Designing a minibinder against a Calx-beta protein

The target was a Calx-beta domain-containing protein from Halobacteria.

Target sequence: MATASFTTADATRNSAVDVTSDELSAHSLDVASSVYINSTGPLVNVTNRLGQDVTITVALRSDSQHIGDLVVDGTVVGNATSFTLTKGATRTVDIEIPDDSSLSDETVYFSVDASAPGLEVTAPDRRASVNE

Starting binder: DNPNLLIVRSNPKPGQVWVLEFDMEEDGQLVHHRLRIEKDENHILSIYLDGRLRERVYATGPYTIEIN

The two are predicted to dock like this:
């Protein structure tokens, strides 16, 4: 709940006068709109724009685990993976989907968690369409 | 299912600023947003969305924001 003391939002418009502060930023996610049966291809790109290392966890939702397996750097890692992104780094998590036409027109749901000291960001219901 | 939901739990040190950028689907279009979270030496947490102050709260520990 915000305090009743004045926000200094107007003062920030005038703050060209003085202040150095440490700024940290996190860029969240670039999620594929479509993934394809009988292939391995990008599901999500994650970029760390913080000034420190970030631990990323990508996990298929339980009702999507039948669709495929996550792949990182060409290694099949199953239905969930965690990795550390150093400052400024980008990592792609791929999905490998078998040659099973019954998976066409499904939606793959997954979560992404990003964790650093003092910050946790969760995107719990990201999705991509499964196409032929 | 809420494909736009973003849950942010933050506990910056005094003087720290966190900036998160993310997209949301609004009326069939992706809209880019920028969240800024900063804490001053009096433990006042200020939360800005797209440059506009949304919350200002006294916080000596973690504070959770849901965006959707």
């Amino acid at each position: 709940m915000a305090t009743a003391s004045f926000t200094t939002a107007d003062a920030t418009r005038n703050s060209a006068v003085d202040v150095t502060s440490d700024e940290l930023s996190a860029h969240s996610l670039d999620v594929a709109s479509s993934v394809y049966i009988n292939s391995t291809g990008p599901l999500v790109n994650v970029t760390n724009r913080l000034g420190q290392d970030v631990t990323i966890t990508v996990a298929l939702r339980s009702d999507s685990q039948h669709i495929g397996d996550l792949v990182v750097d060409g290694t099949v890692v199953g239905n969930a993976t965690s990795f550390t992104l150093t400052k400024g780094a980008t990592r792609t998590v791929d999905i490998e989907i078998p040659d099973d036409s019954s998976l066409s027109d499904e939606t793959v749901y997954f979560s992404v968690d990003a964790s650093a000291p003092g910050l946790e960001v969760t995107a719990p219901d990201r999705r991509a369409s499964v196409n032929e | 299912d809420n494909p736009n939901l973003l849950i942010v739990r933050s506990n910056p040190k005094p003087g720290q600023v966190w900036v998160l950028e993310f997209d949301m689907e609004e009326d069939g279009q992706l809209v880019h947003h920028r969240l800024r979270i900063e804490k001053d030496e009096n433990h006042i947490l200020s939360i800005y969305l797209d440059g506009r102050l949304r919350e200002r709260v006294y916080a000596t520990g973690p504070y959770t924001i849901e965006i959707n």

All structures here were modeled, and every effect on binding is a prediction rather than a measurement.

The first design carried L20H/H32I. In the binder's second strand, Leu20 grazed the target's Ala26, Leu119 and Val121, while His32 had no steady contact. The predicted effect was strongly negative, and no reliable complex emerged. Histidine may have been too polar for those nonpolar neighbors, but the two substitutions could not be separated.

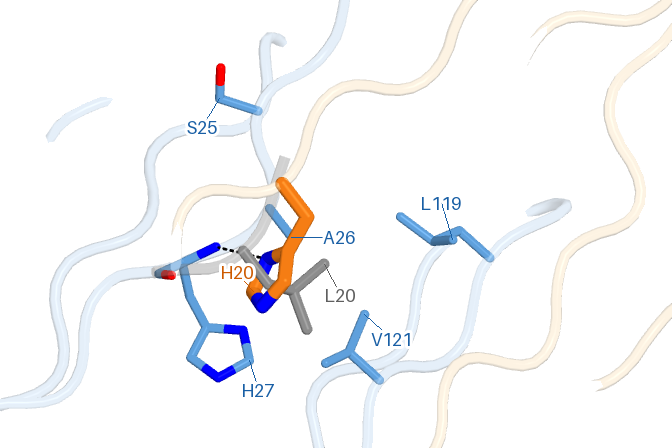
L20H near target Ala26, Leu119 and Val121, with the old side chain gray, the new one orange and target residues blue. Dashes in these pictures mark polar contacts in a single prediction; the text counts only contacts that most of the models share.

L20K replaced the same leucine, on its own, with a long, positively charged side chain. Predicted affinity fell sharply, again without a trustworthy pose. A charge probably gains little beside a nonpolar patch to repay the loss of surrounding water.

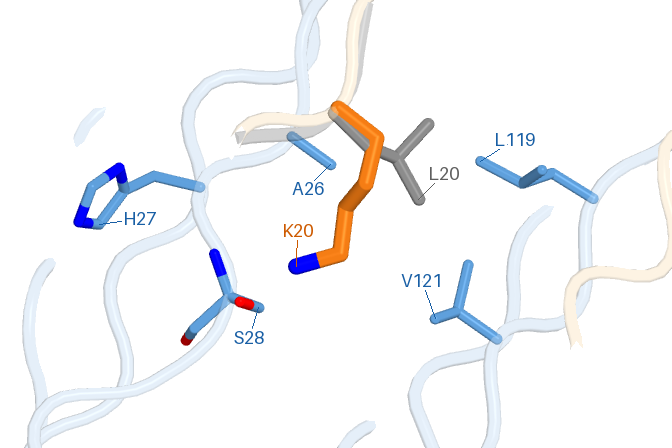
L20K laid onto the parent's pose, near target Ala26, Leu119 and Val121.

S10T added a methyl group to a first-strand serine that brushed target Gly118 and Leu119. Predicted affinity held about level, and the parent stayed. Thr10 hydrogen-bonded to the Gly118 backbone, but the binder shifted and lost contacts with target Asp22, Glu23 and Leu24, perhaps canceling the benefit.

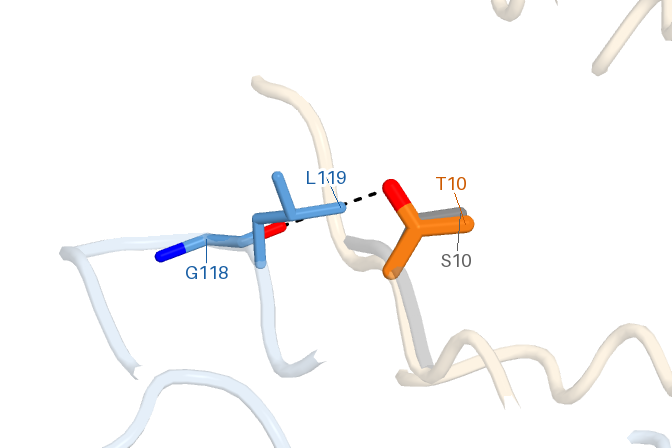
S10T beside target Gly118 and Leu119, with the parent laid onto the new pose.

P12A changed a loop proline that lightly touched target Gly118. This design underperformed in silico. Ala12 made no steady contact, and although the shifted binder gained a hydrogen bond to target Tyr109, it lost a backbone bond to Leu24 and a salt bridge to Glu23. Proline's rigid ring may have helped position the loop.

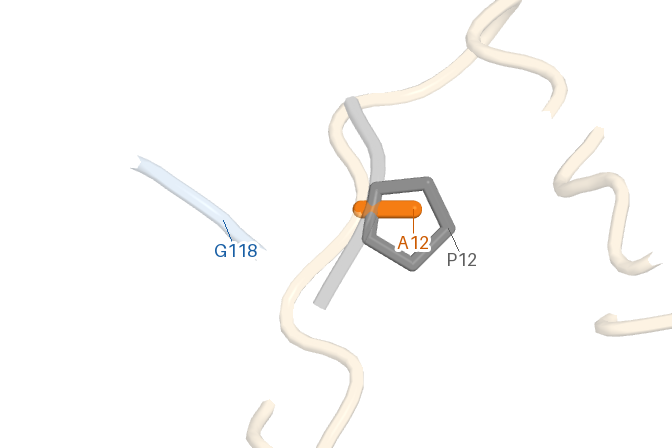
P12A beside target Gly118, with the parent laid onto the new pose.

In P3F/Y63G, the binder gave up Pro3, which had a backbone hydrogen bond to target Arg126 and rested against Arg127, and Tyr63, which had no steady contact. A large predicted loss followed, with no dependable pose. Either disturbing the N-terminal loop or weakening a strand with glycine could have been responsible.

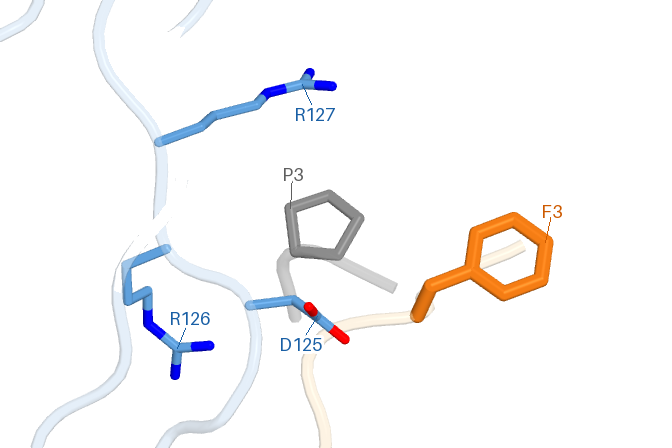
P3F laid onto the parent's pose, near target Asp125, Arg126 and Arg127.

R9K/V57F altered binder Arg9, whose backbone paired with target Glu120, and Val57, which lay off the interface. The predicted effect was roughly neutral. Lys9 kept the pairing, as expected for a bond that uses no side chain. Phe57 reached target Arg13, but other contacts were both gained and lost as the pose moved.

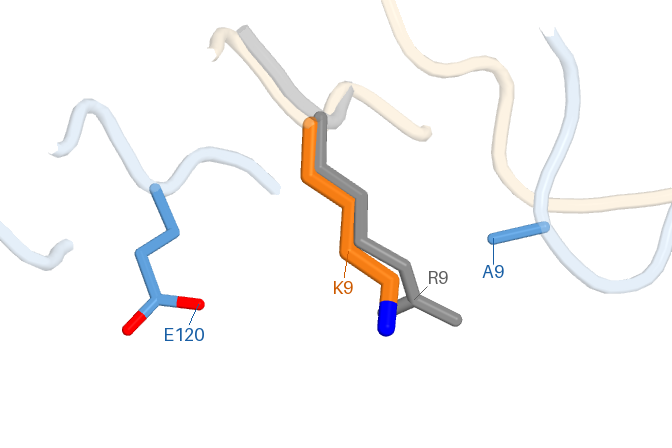
R9K near target Ala9 and Glu120, with the parent laid onto the new pose.

L5D/F22L replaced binder Leu5, which lay against target Pro124 and made a backbone hydrogen bond to Arg126, and Phe22, which had no steady contact. Predicted affinity hardly changed, so the starting design remained the parent. Asp5 only skimmed the target, and contacts with target Glu23 disappeared too. The contacts did not explain why these losses were tolerated.

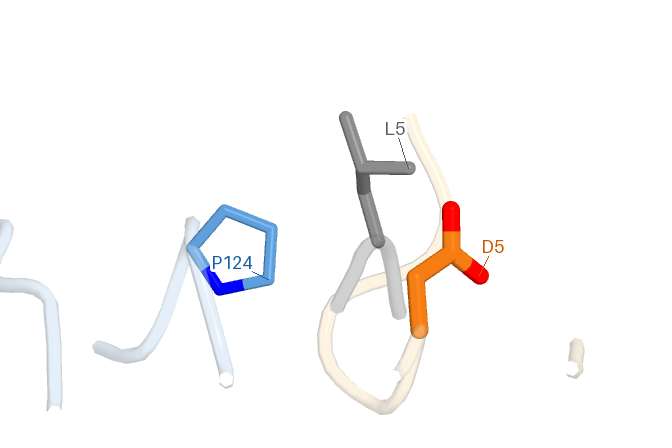
L5D beside target Pro124.

L20I/L30P exchanged the leucine grazing target Ala26, Leu119 and Val121 for its isomer, and put proline at a position without target contact. The pair was computed to be favorable and became the parent. Ile20 settled against Ala26 and Val121, binder Ile47 reached target Phe6, and Pro30 touched nothing steadily. Isoleucine is nonpolar and its branching suits strands, a plausible explanation, although neither substitution was tested alone.

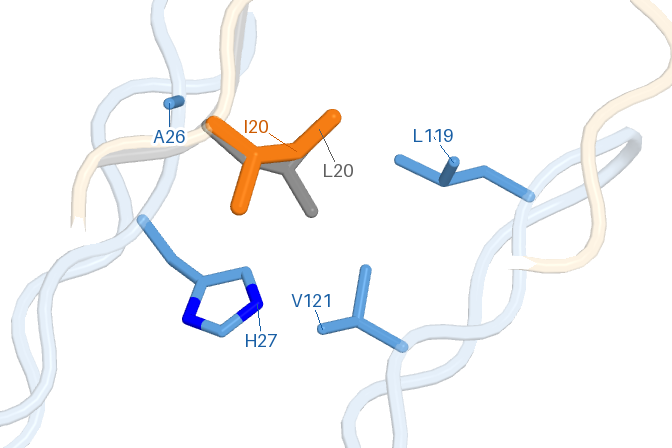
L20I near target Ala26, His27, Leu119 and Val121, with the parent laid onto the new pose.

I20E placed a negative charge where isoleucine had met target Ala26 and Val121. The result was a large predicted loss. Glu20 still touched Val121 and hydrogen-bonded to the Ala26 backbone, and binder Arg34 gained a salt bridge to target Glu23. These additions apparently could not pay for a carboxylate in nonpolar surroundings.

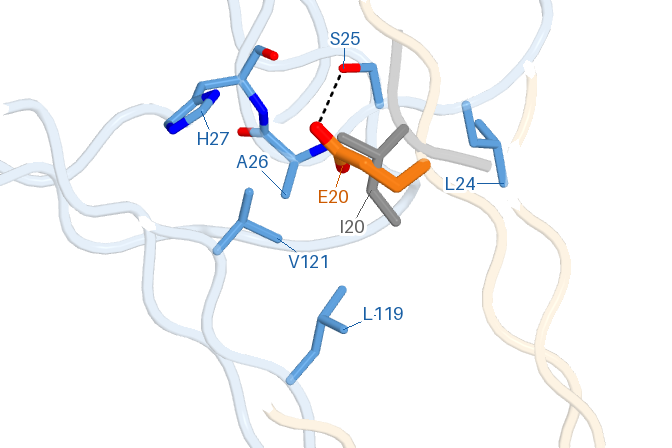
I20E near target Leu24, Ala26, Leu119 and Val121.

V8N/S10N introduced asparagines into the binder's first strand, where Val8 pressed on target Val121 and Ser10 brushed Gly118 and Leu119. This was computed to be very unfavorable, and the complex could not be modeled with confidence. Asparagine is polar and a poor strand former, so either substitution might have disrupted this edge.

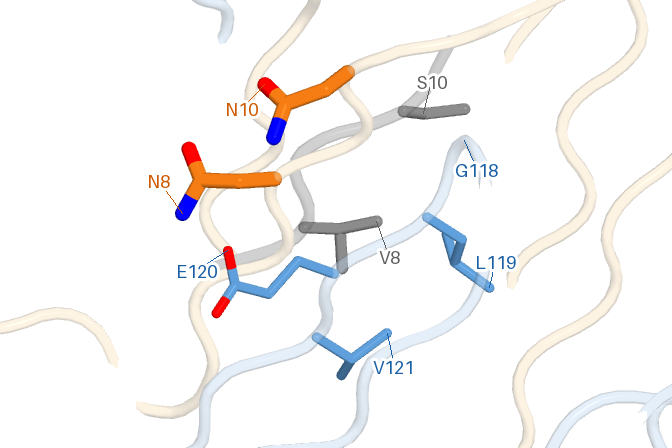
V8N/S10N laid onto the parent's pose, along target Gly118 to Val121.

L5I/R54G changed binder Leu5, in contact with target Pro124 and Arg126, and Arg54, which leaned on target Phe6. Predicted affinity fell. Ile5 preserved the leucine's contacts, whereas Gly54 scarcely reached Phe6. Lost packing or a looser strand at position 54 seemed the likelier cause, though this was not isolated.

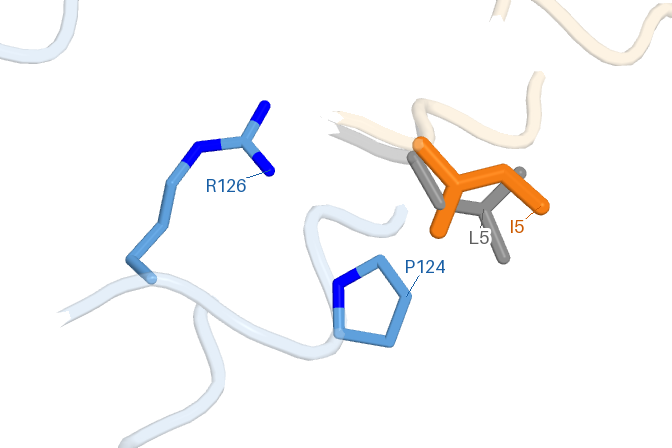
L5I beside target Pro124 and Arg126.

E26D shortened an acidic binder side chain that hydrogen-bonded to target Thr8. The design outperformed in silico and became the parent. Asp26 had no steady contact, but the pose shifted and binder Val19 gained a backbone bond with target Ser25. Any benefit was probably indirect, perhaps through better strand alignment.

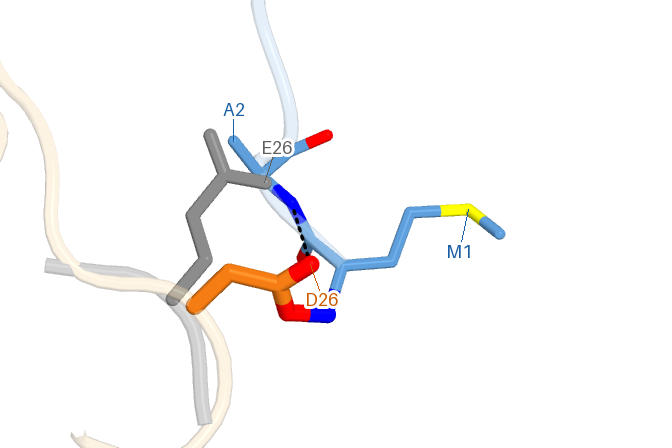
E26D near target Met1 and Ala2, with the parent laid onto the new pose.

W18F/H32P altered binder Trp18, then lying against target Leu50 and Leu119, and His32, which made no steady contact. Predicted affinity rose, and both substitutions were carried forward. In the adjusted pose, Phe18 sat on target Gly118 and Leu119, while Pro32 stayed off the interface. The smaller ring may have fitted better over glycine's exposed backbone, but a contribution from proline could not be excluded.

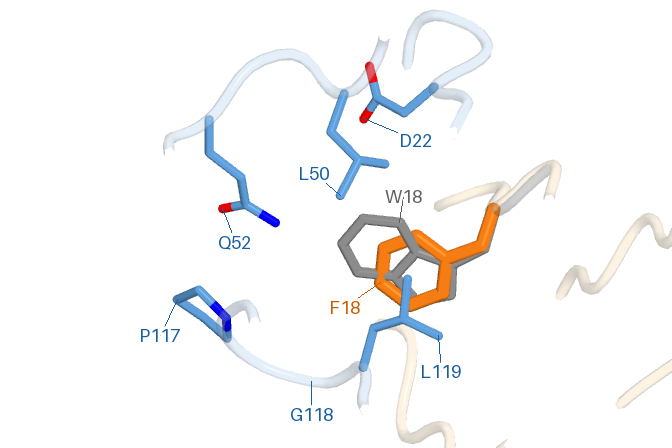
W18F near target Leu50, Gly118 and Leu119, with the parent laid onto the new pose.

N4D/V19A changed binder Asn4, which grazed target Arg126, and Val19, which touched Glu23 and paired its backbone with Asp22 and Leu24. The predicted effect was negative. Asp4 still only grazed Arg126, and Ala19 kept the Glu23 contact but lost the pairing. Contacts with target Tyr109 and Arg127 also vanished. Alanine favors strands less than valine, which may have loosened this edge, though Asp4 could share the blame.

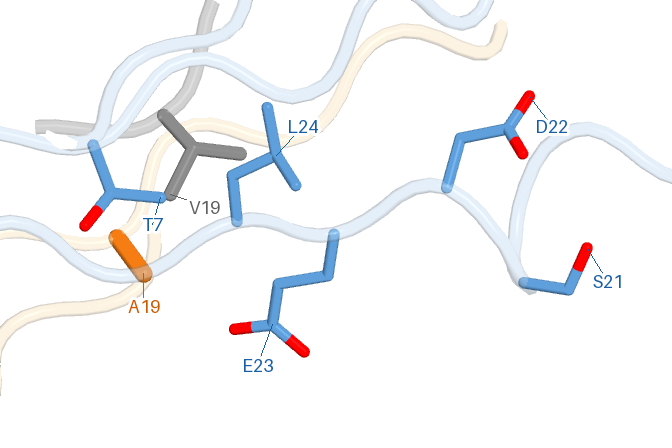
V19A near target Asp22, Glu23 and Leu24.

I20Q/E38D replaced binder Ile20, by then resting on target Leu24 and Val121, and Glu38, which had no steady contact. Predicted affinity dropped steeply. Gln20 touched target Ser25 and Val121 and hydrogen-bonded to the backbones of Ala26 and His27, while Asp38 remained out of contact. Although paired with another substitution, this fitted the earlier pattern, suggesting that hydrogen bonds could not replace nonpolar packing at position 20.

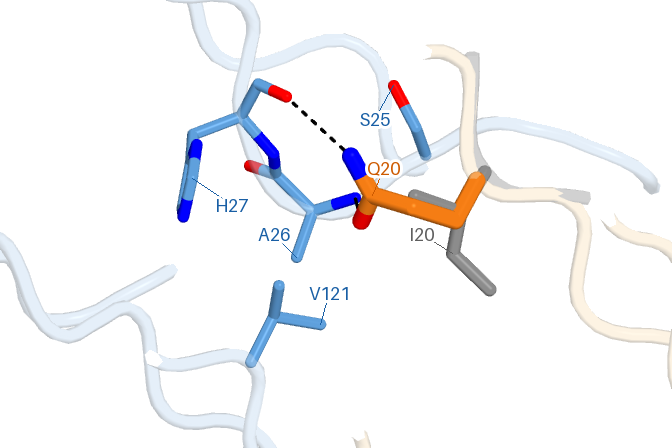
I20Q near target Ser25, Ala26, His27 and Val121, with the parent laid onto the new pose.

F18L exchanged the binder's ring over target Gly118 and Leu119 for an aliphatic side chain. It gave a predicted loss. Leu18 made only glancing contact with both residues, implying that this spot needed a broad aromatic face as well as hydrophobicity.

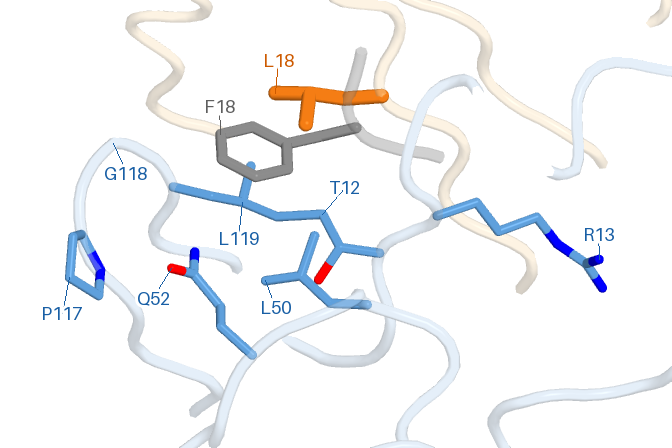
F18L near target Leu50, Pro117, Gly118 and Leu119.

E21L/D23Q removed acidic groups from the binder's second strand. Glu21 had paired its backbone with target Leu24 and formed a salt bridge with Arg49, despite sitting near the like-charged Glu23. Binder Asp23 had a backbone hydrogen bond to target Arg126. The design underperformed badly in silico and yielded no credible pose. Losing negative charge near these arginines was a possible cause, but the individual effects were unknown.

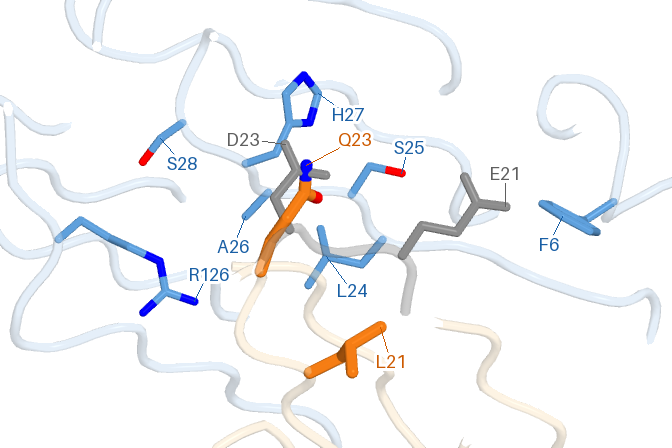
E21L/D23Q laid onto the parent's pose, near target Leu24, Ala26 and Arg126.

N11H changed a binder loop residue whose backbone bonded to target Gly118. Predicted affinity was essentially unchanged, and the parent was retained. His11 kept the bond despite a shift in pose, suggesting that the side chain mattered little.

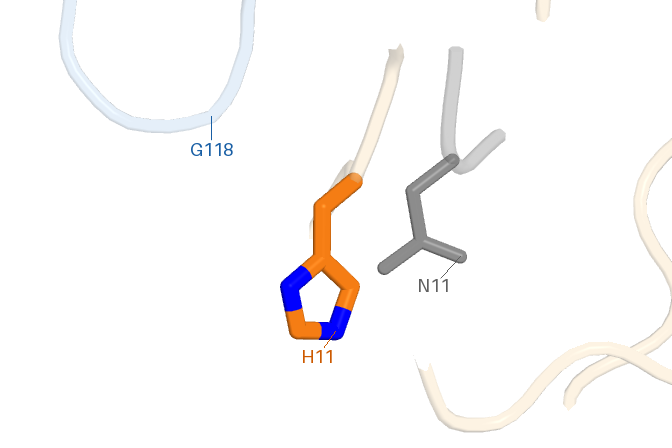
N11H beside target Gly118.

The best design overall carried W18F/L20I/E26D/L30P/H32P. Its predicted binding was far better than that of the starting design, and its interface was modeled with confidence.

Final binder: DNPNLLIVRSNPKPGQVFVIEFDMEDDGQPVPHRLRIEKDENHILSIYLDGRLRERVYATGPYTIEIN

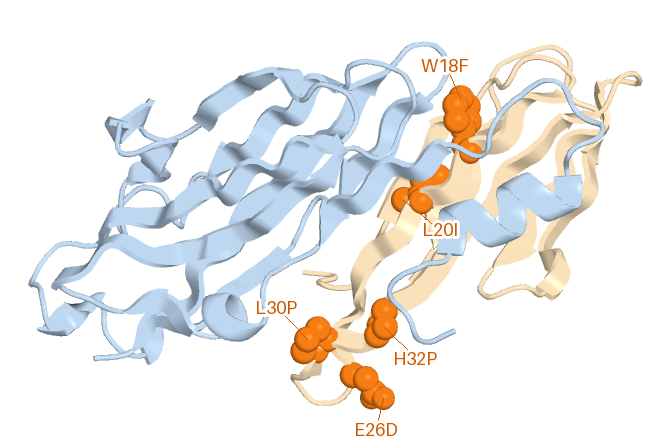
The final complex, with the target pale blue, the binder pale orange and side chains that differ from the start shown as orange spheres.

The predictions favored a binder that paired with two stretches of target backbone. Binder residues 7, 9 and 11 bonded to target Thr122, Glu120 and Gly118, while residues 19 and 21 bonded to Asp22 and Leu24. Conservative or polar replacements were tolerated at 9 and 11, whereas valine appeared preferable to alanine at 19.

Between these stretches, the models favored nonpolar side chains: binder Leu6, Val8 and Ile20 around target Val121, and an aromatic ring at 18, as in Phe18, over Gly118 and Leu119. At the rim, the best model kept Pro3 against target Arg127 and salt bridges from binder Asp1, Glu21, Glu25 and Arg34 to target Arg61, Arg49, Arg127 and Glu23, respectively, though none was tested alone. The clearest thing to avoid was a polar or charged residue at position 20, even one that added hydrogen bonds. Designs that put asparagines in the first strand, introduced glycine into strands, removed Pro12 or stripped the acids from positions 21 and 23 were also predicted to bind less well.